Fitting a nanobody to a helical surface rich in methionine

Methionine, leucine and aromatic side chains make an oily surface, but oil offers little sense of direction. A binder has to cover such a patch while also satisfying the polar groups around it. That is the problem at this mostly helical site on a transposon-transfer assisting protein from Bacillota.

The target sequence is MRFTDDEWMLMMLYSPGTRTGLIAELQTMQKSLTGRDRNLRRWTASLLTKLAEMTDAEYGALDLYPDE

The starting nanobody, with 126 residues, is QVQLVESGGGLVQAGGSLRLSCAVSGRTSGIKFLGWFRQAPGKEREFVATIYRMGDEALYADSVKGRFTISRDTAKNMVFLQMNSLKIEDTALYYCAVGTGRRSGGPTDESFWRYWGQGTQVTVSS

Modelled complex:
């Protein structure tokens, strides 16, 4: 699974540690977006699609915080 | 608490460059994200960029992507904004901010960010 730099940063900003939790956080944030948030809205939609297509194990293998 | 002090603002001609610095001090252990916002006279403060404190992962506003680069020096608790190809529209008071993540709203929302500096003025002339 490939993520853009923007999608990766969104995962870092919102992840509670699980794939399903991240999906929930992003969906909640997505509801607050306005027309002025065009790119953020586009990136969030793309990321949600990718998260839905991966397994929890694949998500768990991502190293979102490499220096921690 | 956490204190932020911006520097590096000034007057520059359109097409020019500036590099802003922000020194972060105090109890920094919970800070995960560093960011820049700006406010032009008579306008709302707007998001410019954010970076992960421990890495190179960054997010930019559309209006600055490709022209501005956020960076950090974690050992010195500093965040930087390299601003190239400056436009008159970039004239604003630039603020640095730090956040912990885990807040409602996105990183473009001011409520995401816990601590703020007082700002440094950037003025771009023709």
């Amino acid at each position: 699974m490939r993520f853009t730099d923007d999608e990766w940063m969104l995962m870092m900003l919102y992840s509670p540690g699980t794939r399903t939790g991240l999906i929930a956080e992003l969906q909640t944030m997505q509801k607050s977006l306005t027309g002025r948030d065009r790119n953020l809205r586009r990136w969030t939609a793309s990321l949600l699609t990718k998260l839905a297509e991966m397994t929890d194990a694949e998500y768990g293998a991502l190293d979102l915080y490499p220096d921690e | 608490q956490v204190q932020l002090v911006e520097s590096g603002g000034g007057l520059v001609q359109a097409g020019g460059s500036l590099r802003l610095s922000c020194a972060v001090s105090g109890r920094t252990s919970g800070i995960k994200f560093l960011g820049w916002f700006r406010q032009a006279p008579g306008k709302e403060r707007e998001f410019v960029a954010t970076i992960y404190r421990m890495g190179d992962e960054a997010l930019y506003a559309d209006s600055v992507k490709g022209r501005f680069t956020i960076s950090r020096d974690t050992a010195k608790n500093m965040v930087f904004l390299q601003m190239n190809s400056l436009k008159i529209e970039d004239t604003a008071l630039y603020y640095c901010a730090v956040g912990t993540g885990r807040r409602s709203g996105g990183p473009t929302d001011e409520s995401f960010w816990r601590y703020w500096g007082q700002g440094t003025q950037v003025t771009v002339s023709s």

Numbering runs sequentially along each chain, without an antibody scheme. Every structure and outcome here comes from computation, and no affinity is measured. Each design makes replacements in the nanobody and is compared with the incumbent, the best so far. The first incumbent is the starting sequence, which has no reliable placement on the target.

The first design combines I51V and L59A in CDR2 with G105A in CDR3, and it scores below the start. Two side chains shrink and a glycine gains a methyl group. Neither molecule docks convincingly, so there are no contacts to explain the difference.

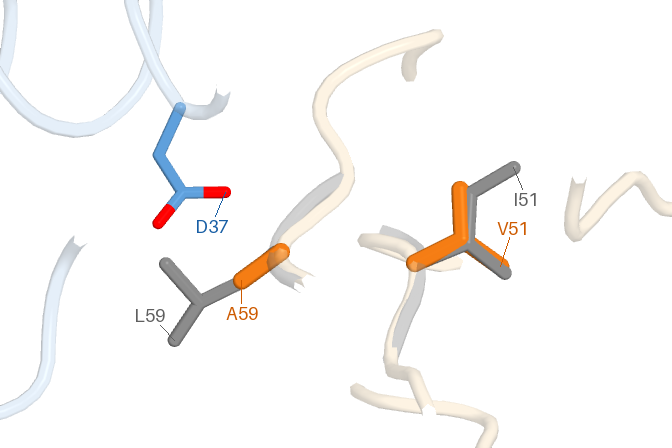
L59A and I51V near the target's D37, with old side chains in gray, new ones in orange and target residues in blue. Dashes in these pictures mark polar contacts in a single prediction; the description keeps to bonds found in a majority of the models.

Y52A, alone in CDR2, is expected to hurt. It removes an aromatic ring and its hydroxyl, but with the binding mode uncertain before and after, that loss cannot be tied to any target residue.

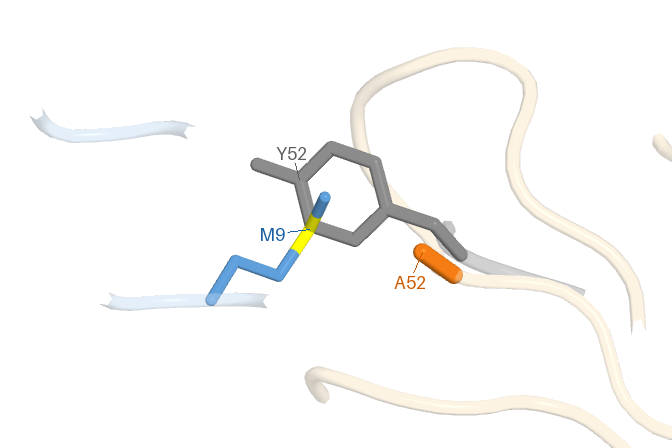
Y52A, with the target's M9.

With T50D, G55T and L59A, all in CDR2, computed binding goes down. The set adds a charge, restricts a glycine position and trims a leucine. Again no trustworthy complex emerges to show why, and the start remains the incumbent.

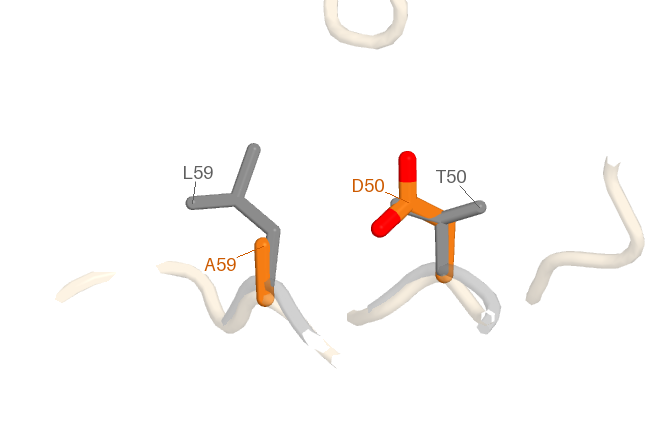
L59A and T50D, with no target residue close enough to be drawn.

G106P in CDR3 scores far above the start and becomes the incumbent. The nanobody now takes up a definite position, with P106 resting against the target's M29 and L33. Proline offers a nonpolar ring that suits those partners, and it restricts a backbone that glycine leaves free. Both effects plausibly contribute.

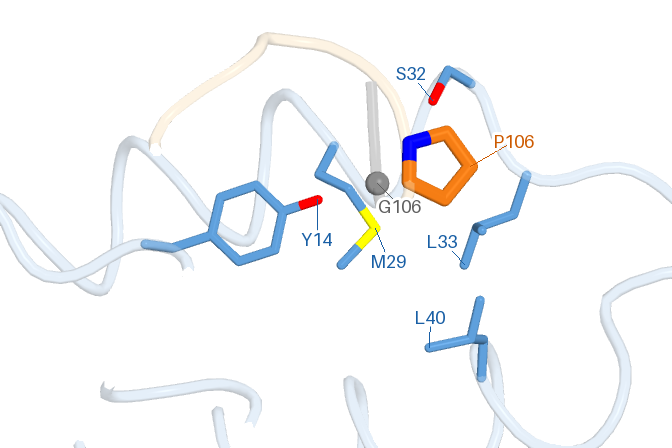
G106P, with the target's Y14, M29, S32, L33 and L40.

Next is S104F in CDR3, and computed binding falls steeply. The incumbent's serine only brushes the target's T28, M29 and S32, and with phenylalanine the docking becomes uncertain. A light contact need not mean spare room, and this partly polar spot may be unable to take a large ring.

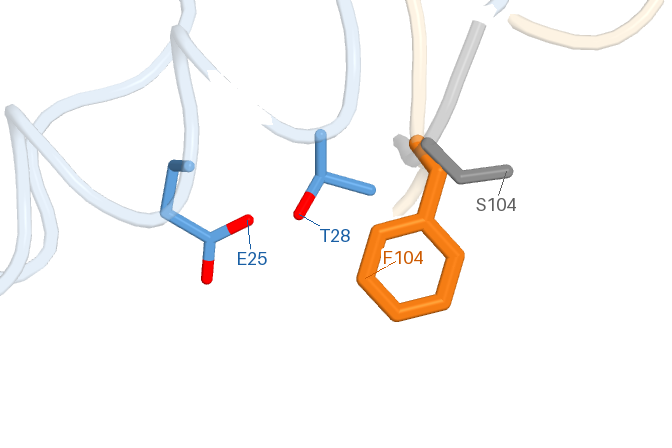
S104F, with the target's E25 and T28.

F33Y in CDR1, together with Y52R and L59I in CDR2, scores far below the incumbent. All three original residues cover nonpolar parts of the target: F33 lies on M9, M12 and L13, Y52 on M12 and Y65, and L59 on D6, M9 and W43. Y52 also meets the target's E68, with a hydrogen bond. The variant has no dependable placement. An added hydroxyl, a new charge or altered branching could each disturb this packing.

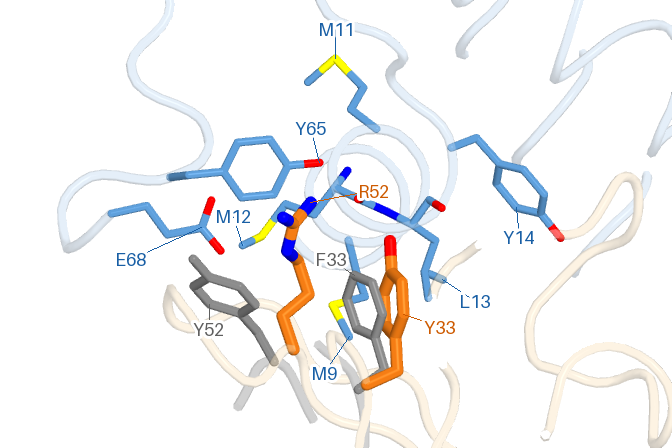
Y52R and F33Y, with target residues including M9, M12, L13, Y65 and E68.

The CDR3 set R102G, S104T and G105W is expected to hurt badly. In the incumbent, R102 makes a backbone-to-backbone hydrogen bond with the target's L13 and lies along Y14, S15 and P16, while the backbone of G105 bonds to that same Y14. The variant cannot be positioned with confidence. Backbone bonds depend on loop shape, which these replacements may upset, though their effects cannot be separated.

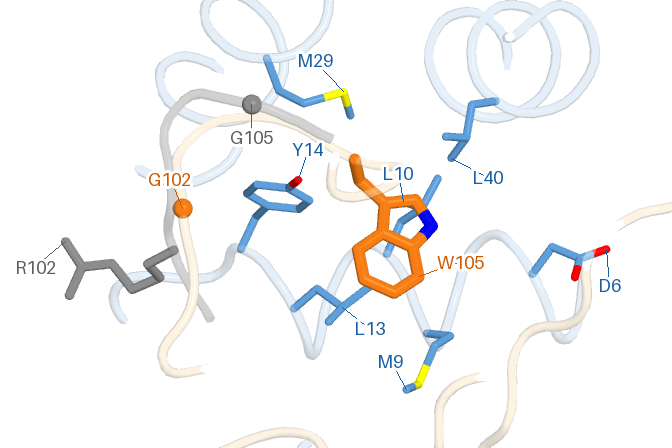
R102G and G105W, with target residues including L13, Y14, M29 and L40.

With M54S in CDR2 and G105L and P107V in CDR3, computed binding goes up sharply. This design, which retains P106, is the new incumbent. Position 54 still only grazes the target's D67, and L105 keeps the backbone bond to Y14. V107 holds on to the target's L13 and trades proline's packing against Y14 for a backbone hydrogen bond, perhaps because valine has the amide hydrogen that proline lacks.

Nearby, the binder's S104 gains a hydrogen bond to E25 and settles against T28, while P106 extends its contact to the target's S32. The whole loop appears better seated, and no single replacement can claim the credit.

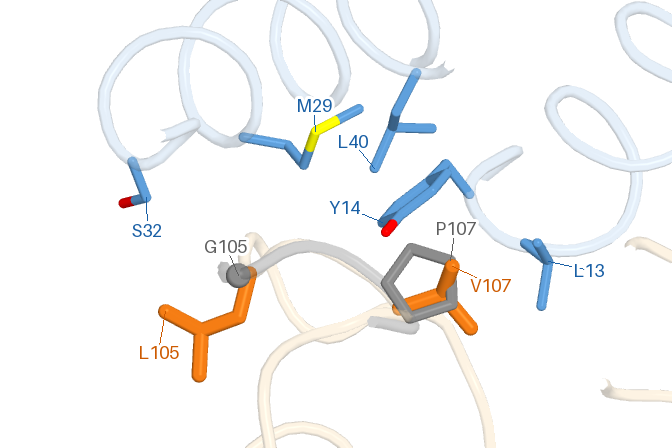
P107V and G105L, with the target's L13, Y14, M29, S32 and L40.

S104P scores far below this incumbent. Serine's contacts with the target's E25 and T28 give way to an unresolved binding mode. Proline has neither a hydroxyl nor an amide hydrogen to donate, and it constrains the loop. Taken with the phenylalanine result, this suggests that the position suits a small, adaptable hydrogen-bond donor.

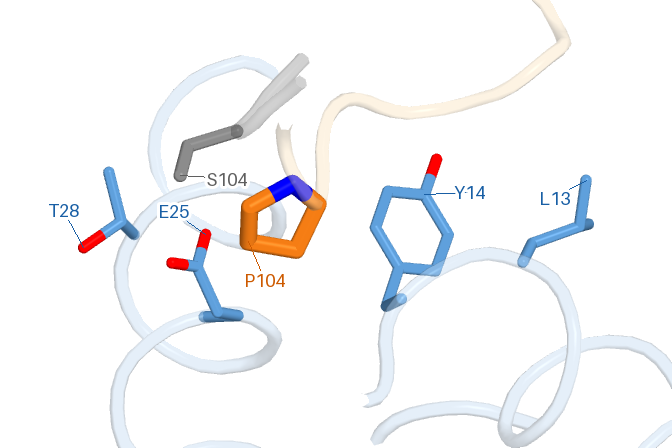
S104P, with the target's L13, Y14, E25 and T28.

Combining I51P and A58N in CDR2 with R102Y in CDR3 sends computed binding far down. I51 and A58 sit at the fringe of the target's M9, while R102 bonds to the L13 backbone and leans on P16. No clear complex survives. Proline might distort the strand leading into CDR2, but either of the other changes could be responsible.

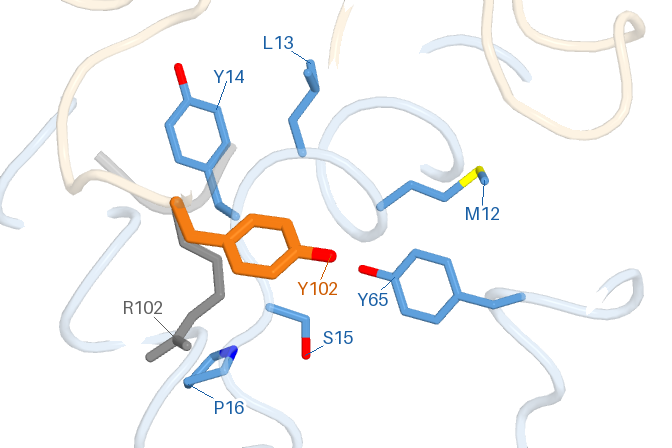
R102Y, with target residues including L13, Y14, S15 and P16.

F112V in CDR3 is expected to hurt a great deal. Phenylalanine covers the target's L13 and Y14, whereas valine keeps no lasting contact. The binder's F33 also loses M9 and M12. New contacts from CDR2 to the target's W8, M9 and E68 do not compensate. The large ring probably helps hold the whole nanobody in register.

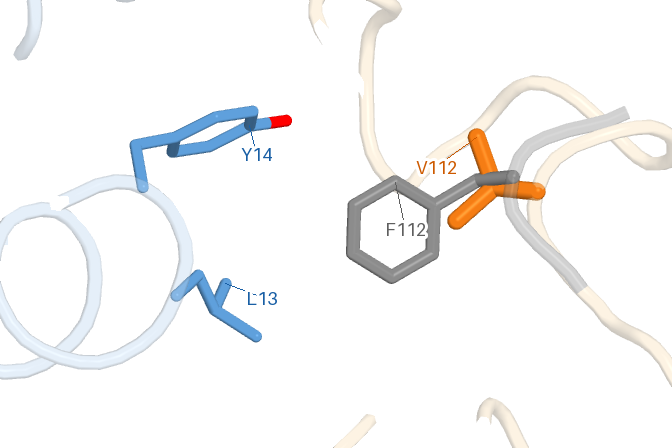
F112V, with the target's L13 and Y14.

Y52A, now made in a well-docked incumbent, scores far below it. Tyrosine spans the target's M12 and Y65, while alanine touches M9 and M12 and lets go of Y65. The binder's E57 picks up W8 and M9, hinting that CDR2 shifts. These extra contacts seem a poor substitute for the reach of an aromatic ring.

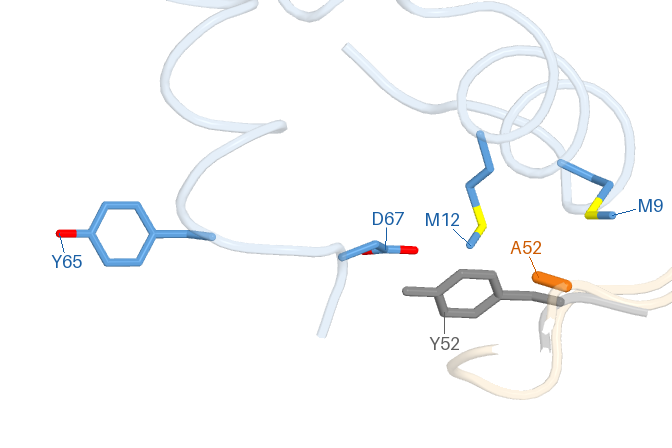
Y52A, with the target's M9, M12, Y65 and D67.

For G55S in CDR2, computed binding drops heavily. A faint contact with the target's D67 becomes a faint one with M12, which hardly explains the size of the change. The turn may need a backbone shape that glycine adopts most easily.

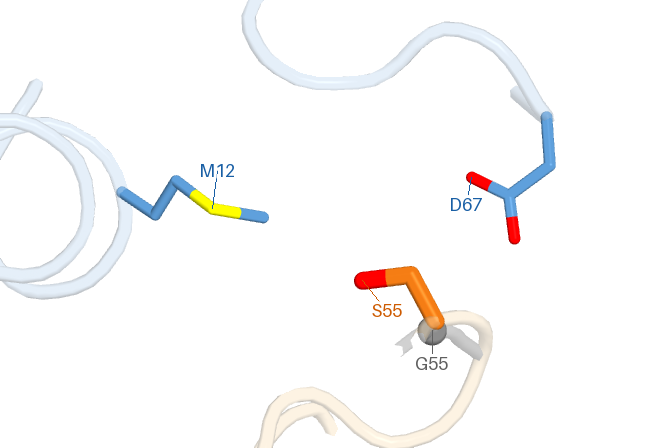
G55S, with the target's M12 and D67.

G101K in CDR3 scores far below the incumbent. Glycine just reaches the target's L13, and lysine makes no persistent contact. A long, charged side chain may be hard to accommodate so near the backbone bond made by the binder's R102.

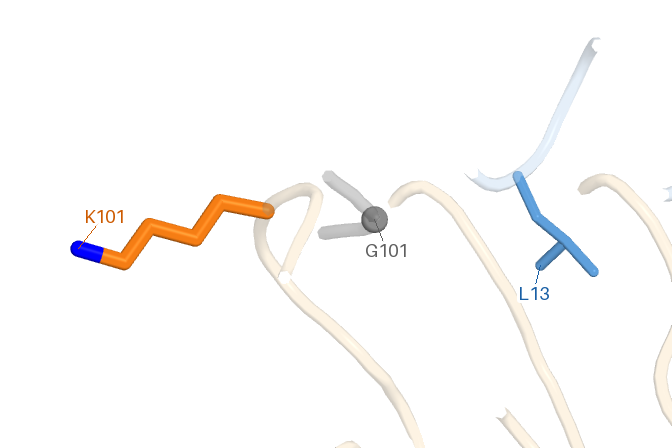
G101K, with the target's L13.

G101A is expected to hurt too, though less than lysine. It also loses the light touch on the target's L13. Since even a methyl group carries a cost, charge cannot be the whole explanation, and tight space or a need for glycine's flexibility would fit both results.

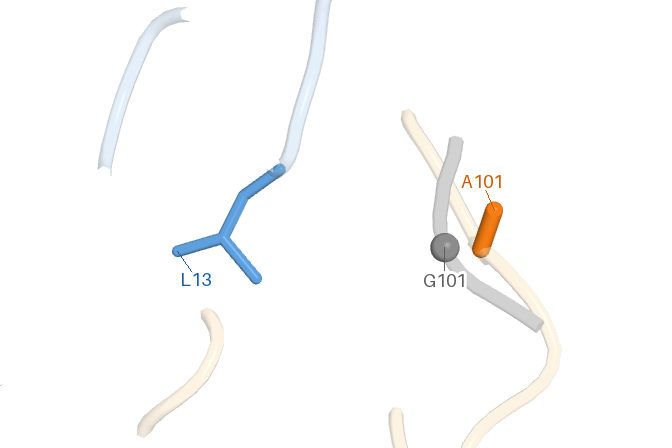
G101A, with the target's L13.

Y52L and G55F in CDR2, with R102G in CDR3, score far below the incumbent. L52 lies on the target's M9 and M12, and F55 takes over tyrosine's former partners, M12 and Y65. However, G102 loses the hold on L13 and P16, and the binder's F33 comes away from M9 and M12. Supplying a ring from another position does not appear to offset the combined losses.

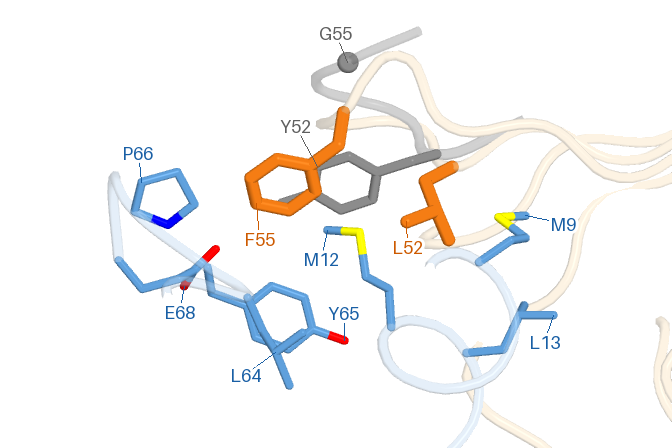
Y52L and G55F, with target residues including M9, M12, L13 and Y65.

The best design overall carries M54S, G105L, G106P and P107V. It scores far above the start and has a confidently predicted interface.

Its sequence is QVQLVESGGGLVQAGGSLRLSCAVSGRTSGIKFLGWFRQAPGKEREFVATIYRSGDEALYADSVKGRFTISRDTAKNMVFLQMNSLKIEDTALYYCAVGTGRRSLPVTDESFWRYWGQGTQVTVSS

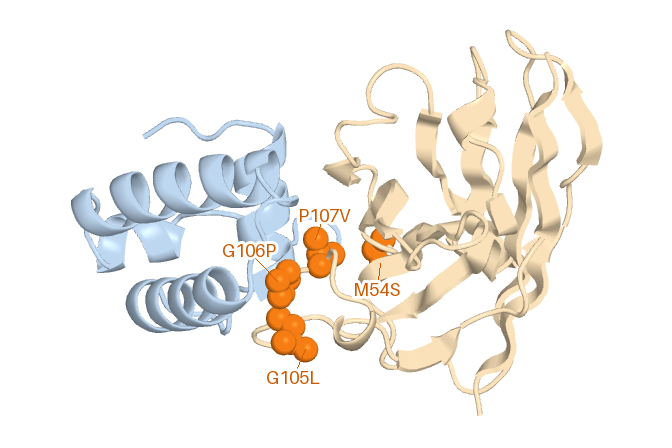
The final complex, with the target in pale blue, the binder in pale orange and side chains that differ from the start as orange spheres.

The predictions favor broad nonpolar cover for the target's M9, M12, L13 and Y14. The binder supplies it through aromatic rings at F33, Y52 and F112, with Y52 also reaching the target's Y65 and L59 lying against M9 and W43. Single replacements support keeping the rings at 52 and 112, while F33 and L59 are changed only in combinations.

In CDR3, they favor proline at 106 against the target's M29, S32 and L33, and a small donor such as serine at 104 for E25. The loop should preserve the backbone hydrogen bonds from R102 to the target's L13 and from L105 and V107 to its Y14. Around the edge, the binder's T108 and D62 hydrogen-bond to D37 and N39, and its K65 forms a salt bridge with D6, although no design tests these.

The changes to avoid, by the same predictions, are shrinking the rings at 52 and 112, putting a bulky ring or proline at 104, and adding side chains to the glycines at 55 and 101, however little those two seem to touch the target.